Redesigning a minibinder against a glutaredoxin family protein

The starting design was a helical minibinder of 78 residues, set against a glutaredoxin family protein from Pseudomonadota. Every structure here was computed, as was every judgment of whether a change helped, hurt or preserved binding; nothing was measured.

Target sequence: MTDDRLVLSIYSRPECHLCDEMVEALKKWQQRFNFKIEIIDIDKDSRLTARFAARIPLLTMADTEICEYHLDEFALLDFLENKG

Starting binder: SSLEELKRAVRARGRMVLELIKNAKSAEEAEEIKDKYLFIFVDIYRKLSKEERRAVRGILKNFQLEFREIVRAKKAAQ

Co-folded model of the target and the binder:
């Protein structure tokens, strides 16, 4: 089966407690929703650092922002049910 | 109204869950309780109309933040 799952991206960095919490929370929701998680280390690209350093962790899909700092499970649900 | 009854029910359930989390005997138990009830709240939310979702979204967001902070505080105290 081809992997056509939605990809959720988290802009993050190493040694970021809030980032670790968001990733852990998203993994729990993979039990119920069929999506992939992509973790983007903003420190590997100075353009990403400049854009996102004050906003991590930031959860996105296809450049649409879902939530920042803490996982908002209701925002995620509203987003997933309005997008496919 | 039915929306006000829904809001009251959500607030009551959220307060009950807060007490369960506060009274947990470990940070691990607190996190398990939080996860269980967040899943339950999401399942309820999925069955709500758009109007009902709008009515309770702020209440639910405040509870999820409160649940998270209590668990974090328990982890820091251990």
């Amino acid at each position: 089966m081809t992997d056509d799952r939605l990809v959720l991206s988290i802009y993050s960095r190493p040694e970021c407690h809030l980032c670790d919490e968001m990733v852990e929370a998203l993994k729990k929701w993979q039990q119920r929703f069929n999506f992939k998680i992509e973790i983007i280390d903003i420190d590997k690209d100075s353009r990403l650092t400049a854009r996102f350093a004050a906003r991590i962790p930031l959860l996105t899909m296809a450049d649409t922002e879902i939530c920042e700092y803490h996982l908002d499970e209701f925002a995620l649900l509203d987003f997933l049910e309005n997008k496919g | 109204s039915s929306l006000e009854e829904l809001k009251r029910a959500v607030r009551a359930r959220g307060r009950m869950v807060l007490e369960l989390i506060k009274n947990a005997k470990s940070a691990e138990e607190a996190e398990e309780i939080k996860d269980k009830y967040l899943f339950i709240f999401v399942d309820i939310y999925r069955k709500l109309s758009k109007e009902e979702r709008r009515a309770v979204r702020g209440i639910l967001k405040n509870f999820q933040l409160e649940f998270r902070e209590i668990v974090r505080a328990k982890k820091a105290a251990q």

The binder met the target with its second and third helices. Its F39 and V42 lay against target W29, while its F41, V42, Y45 and L60 gathered around target F74. Salt bridges ringed this hydrophobic center: binder D35 and D43 paired with target K28 and R32, and binder R46, R53 and R57 reached the acidic target residues D72, D78 and E81.

1. The first variant changed V to G at position 42, in helix 2. The predicted verdict was an equivalent binder. Valine had rested on target W29 and F74, which glycine only grazed. New polar contacts from binder Q64 and R68 to the target's D72 and E73 may have offset the lost packing. The starting design remained the incumbent, the best so far.

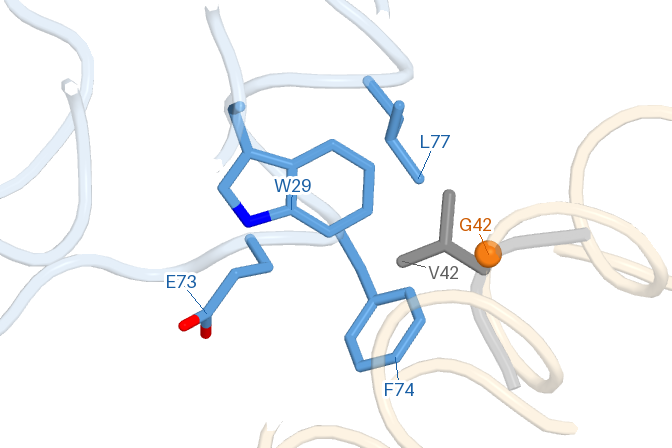
V to G at position 42 near target W29, E73, F74 and L77, with the old side chain in gray, the new residue in orange and the target's residues in blue. Throughout, dashed lines are the polar contacts of just the one model drawn; the description keeps to bonds found in a majority of the models.

2. For K to Y at position 34 with L to V at position 38, the computed effect on binding was favorable. The lysine on helix 2 had sat near another positive charge, target K28, whereas tyrosine lay against target E73 and hydrogen bonded to it. Valine settled onto target E73 and F74, where leucine had made little contact. Either change could explain the gain, which came despite the loss of binder E31's salt bridge to target K28. Both were kept.

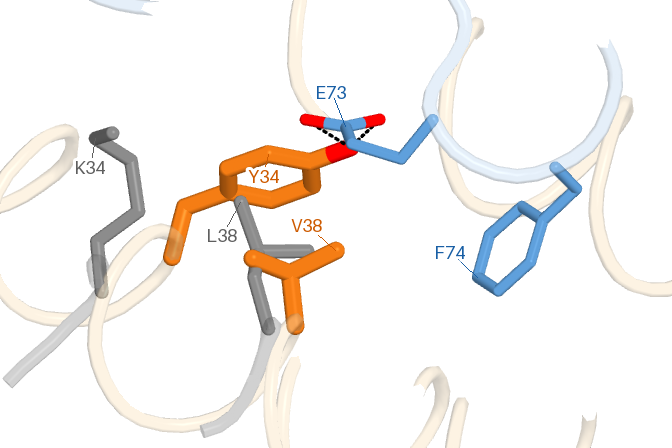
K to Y at position 34 and L to V at position 38, with target E73 and F74.

3. The variant with F to W at position 39 and R to K at position 53 showed reduced predicted binding. The larger ring on helix 2 kept target W29 and R32 and also reached F33. On helix 3, however, the shorter lysine lost arginine's salt bridges to target D78 and E81. That loss seemed the likelier cause, though the pairing left it unproven. Neither change was kept.

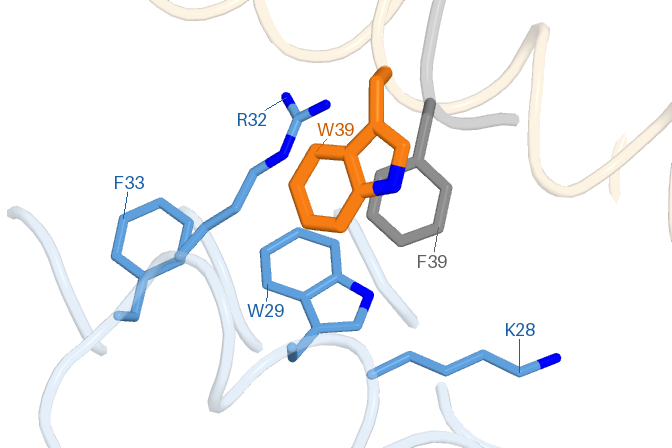
F to W at position 39, beside target K28, W29, R32 and F33.

4. Next came D to N at position 43 with R to Q at position 53. The modelled verdict was an impaired binder. Both changes swapped a charge for a neutral amide: position 43 let go of target R32, and position 53 no longer bridged to target D78 and E81. Either loss could have mattered, and the incumbent stood.

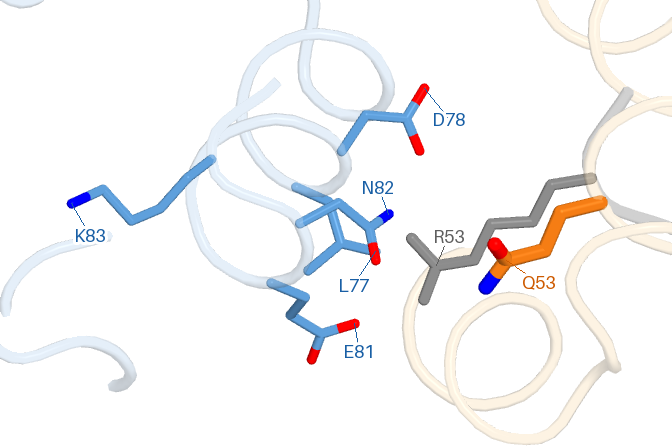
R to Q at position 53, with target D78, E81 and K83.

5. For V to T at position 42 with R to K at position 53, the predicted effect was strongly unfavorable. Threonine hydrogen bonded to target R32, but brought a hydroxyl among the hydrophobic target residues W29, F74 and L77. Lysine held target D78 but lost E81, and binder Y45 came away from target L77. A partly buried polar group and poorer charge pairing may both have contributed. The pair was dropped.

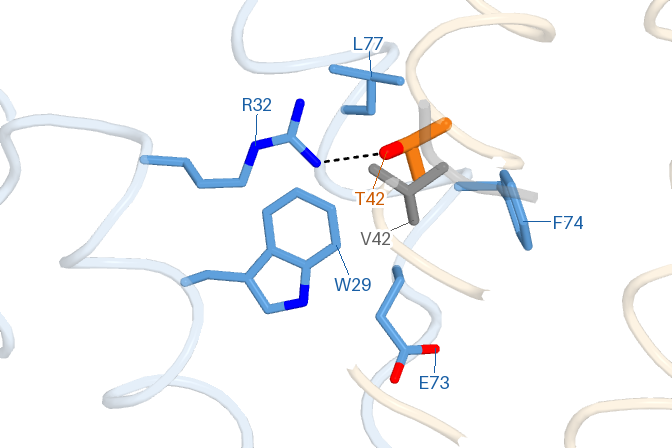
V to T at position 42, among target W29, R32, F74 and L77.

6. The variant with R to A at position 46 showed reduced computed binding. This helix 2 arginine had lain along target F33 and L77 and formed a salt bridge with E81. Alanine was too short to do either, so the cost could have come from packing, charge or both. Arginine stayed.

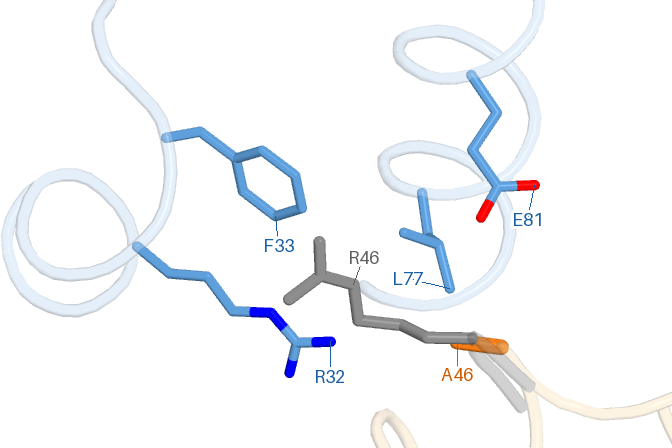
R to A at position 46, facing target R32, F33, L77 and E81.

7. Another variant combined Y to F at position 34 with R to A at position 53. The predicted verdict was a severely impaired binder. Without its hydroxyl, the ring at 34 lost the hydrogen bond to target E73 and most of its contact there. Alanine gave up the bridges to target D78 and E81, and binder R57 also lost target D72 and F74. Weakening several holds on this acidic face probably explained the size of the drop. The incumbent stood.

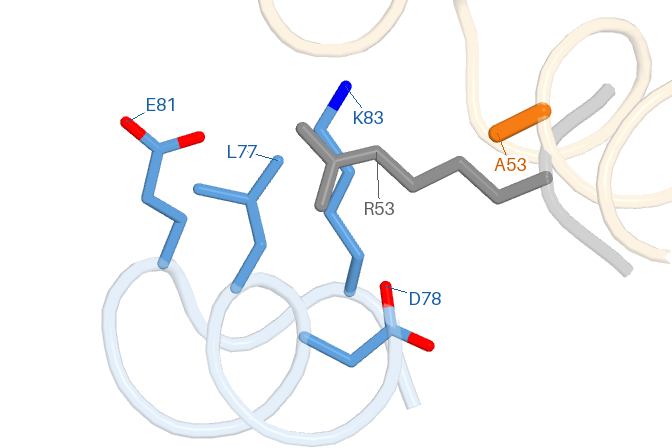
R to A at position 53, with target L77, D78, E81 and K83.

8. For V to A at position 42 with R to H at position 68, the modelled effect on binding was favorable. Alanine still sat against target W29, though no longer against L77. On helix 3, histidine kept arginine's contact with target H70 and added a hydrogen bond to it, while binder Q64 gained packing against target D72. The new bond was a plausible source of the gain, but neither change was tested alone. Both joined the incumbent.

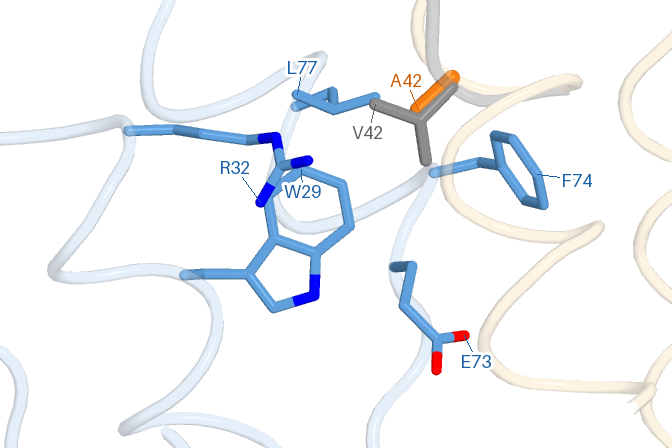
V to A at position 42, near target W29, F74 and L77.

9. The variant with I to R at position 21 and K to R at position 75 showed reduced predicted binding. Binder position 21, in helix 1, had no lasting target contact either way, and position 75, in helix 3, kept its salt bridge to target E21. Binder K50 slipped off target K83, but the contacts otherwise explained little. Replacing a hydrophobic side chain with a charge may have disturbed the binder's own fold. Neither change was kept.

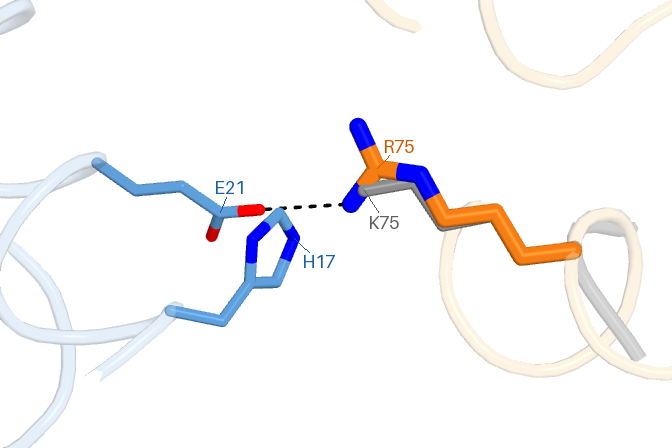
K to R at position 75, with target H17 and E21.

10. Then came E to R at position 19 with A to S at position 55. The computed verdict was an equivalent binder. These sites, in helices 1 and 3, had no steady hold on the target before or after, which probably explained why even a charge reversal was tolerated. The incumbent remained.

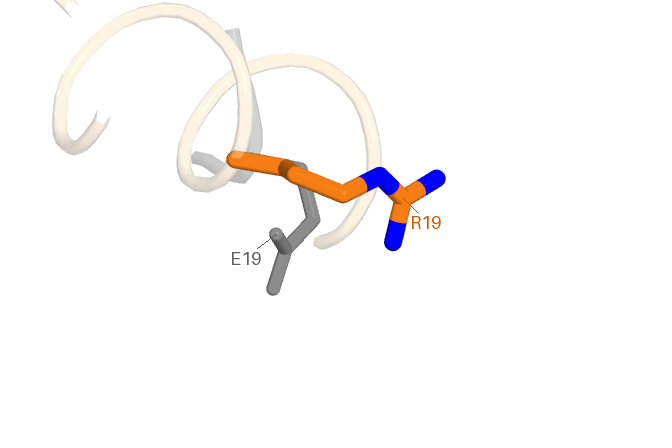
E to R at position 19, with no target residue near enough to draw.

11. For V to L at position 38 with R to K at position 53, the predicted effect on binding was unfavorable. The restored leucine kept target E73 and F74 and added W29, but lysine only brushed target D78 and E81. As in variant 3, extra hydrophobic contact apparently failed to make up for the lost salt bridges. Both changes were discarded.

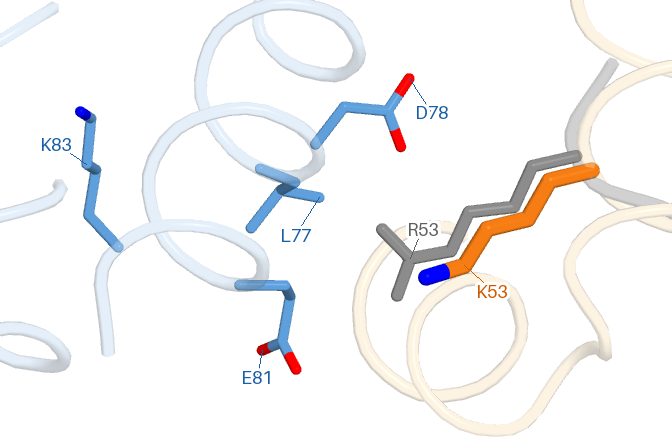
R to K at position 53, beside target L77, D78, E81 and K83.

12. The variant with A to I at position 12 and K to R at position 75 showed essentially unchanged predicted binding. Position 12, in helix 1, stayed out of the interface, and arginine paired with target E21 as lysine had. Neither was carried forward.

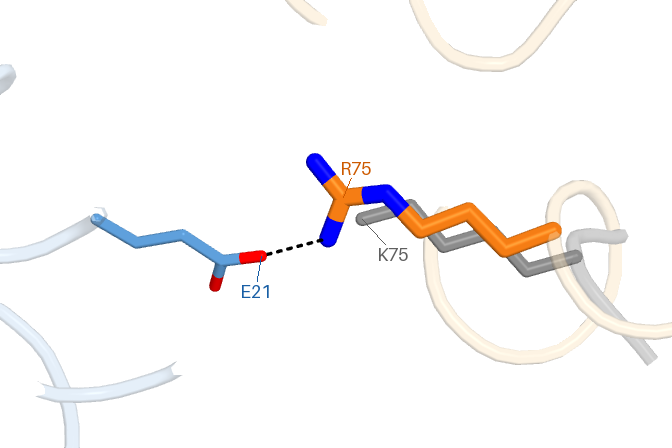
K to R at position 75, opposite target E21.

13. K to R at position 75 was then tried alone. The modelled verdict was an equivalent binder. The bridge to target E21 persisted, so either positive side chain seemed adequate, and lysine stayed. This also pointed to the change at binder position 21 as the likely problem in variant 9.

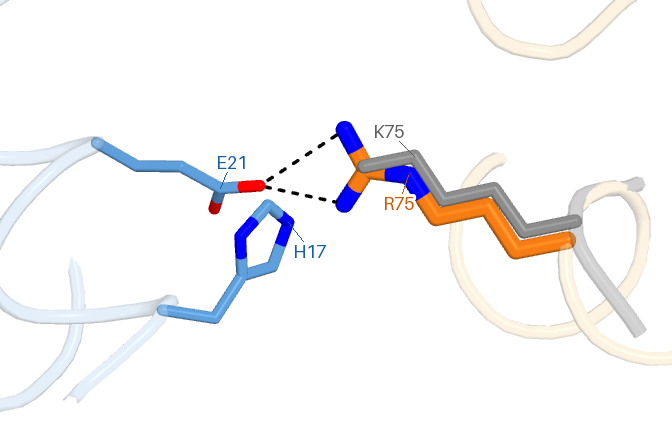
K to R at position 75, near target H17 and E21.

14. For E to Q at position 31, in helix 2, the computed effect on binding was favorable. The incumbent's glutamate had no stable target partner, and glutamine only grazed target K28. Meanwhile, binder V38 traded target F74 for W29. Removing an unpaired negative charge near a largely acidic target may have helped, although the contacts gave no clear explanation. This variant became the incumbent.

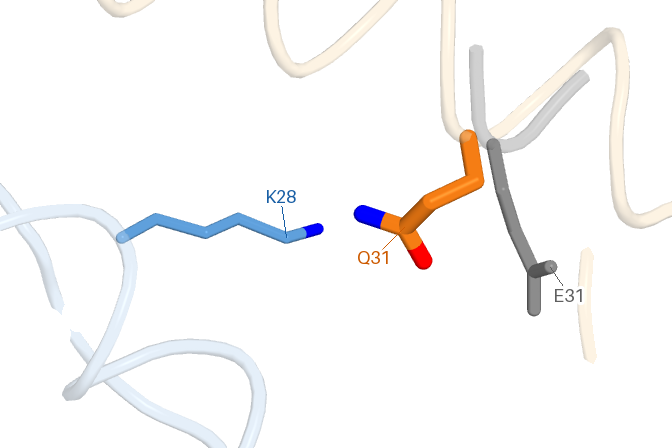
E to Q at position 31, with target K28.

15. The variant with L to P at position 48 and K to R at position 61 showed greatly reduced predicted binding. Arginine on helix 3 preserved the salt bridge to target D72, and proline lost only a glancing contact with target K83, too little to account for the result. Proline restricts the backbone, so it may have distorted the loop joining the two binding helices. The pair was dropped.

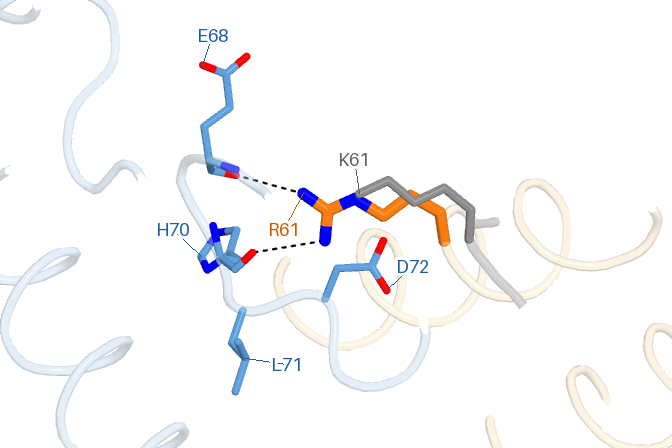
K to R at position 61, with target E68, H70, L71 and D72.

16. This variant changed R to M at position 46. The predicted verdict was an equivalent binder. Methionine lost the salt bridge to target E81 but still lay against that residue and target F33. Since alanine had fared worse here, side chain length and packing seemed to matter more than charge. The incumbent kept its arginine.

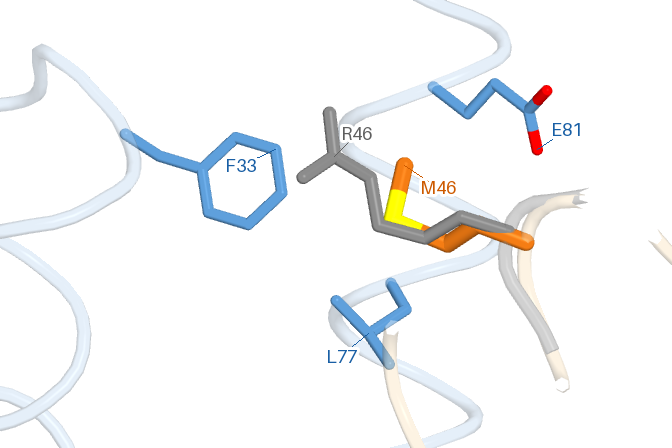
R to M at position 46, beside target F33, L77 and E81.

The best design overall was variant 14, which had a confidently modelled interface and was predicted to bind far better than the start. It carried E to Q at position 31, K to Y at position 34, L to V at position 38, V to A at position 42 and R to H at position 68.

Final binder: SSLEELKRAVRARGRMVLELIKNAKSAEEAQEIYDKYVFIFADIYRKLSKEERRAVRGILKNFQLEFHEIVRAKKAAQ

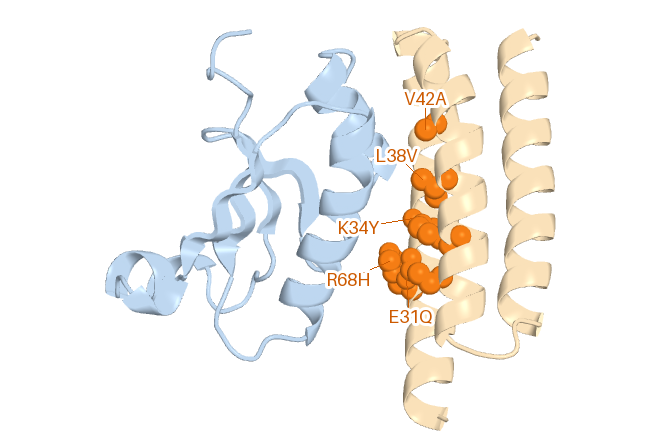
The final complex, with the target in pale blue, the binder in pale orange and the side chains that differ from the start as orange spheres.

Against this target, the predictions favored a hydrophobic center with well-matched polar edges. Binder V38, F39 and A42 covered target W29, while binder F41, Y45 and L60 covered target F74. A small side chain sufficed at position 42, whereas position 46 did best with a long one, charged or not, that reached target F33.

At the edges, the favored design had a tyrosine at 34 to hydrogen bond with target E73, a histidine at 68 beside target H70 and a neutral glutamine at 31. Binder D35 paired with target K28, binder K61 and Q64 engaged target D72, and either lysine or arginine at 75 served for target E21. Arginine at 53 was the only residue tried there that bridged both target D78 and E81. Every variant replacing it was predicted to bind worse, although each also carried a second change.

The predictions therefore argued against giving up that arginine or cutting position 46 back to alanine. More tentatively, since these changes came in pairs, they disfavored a polar group at 42, a proline in the loop at 48 and a charge in place of the binder's I21.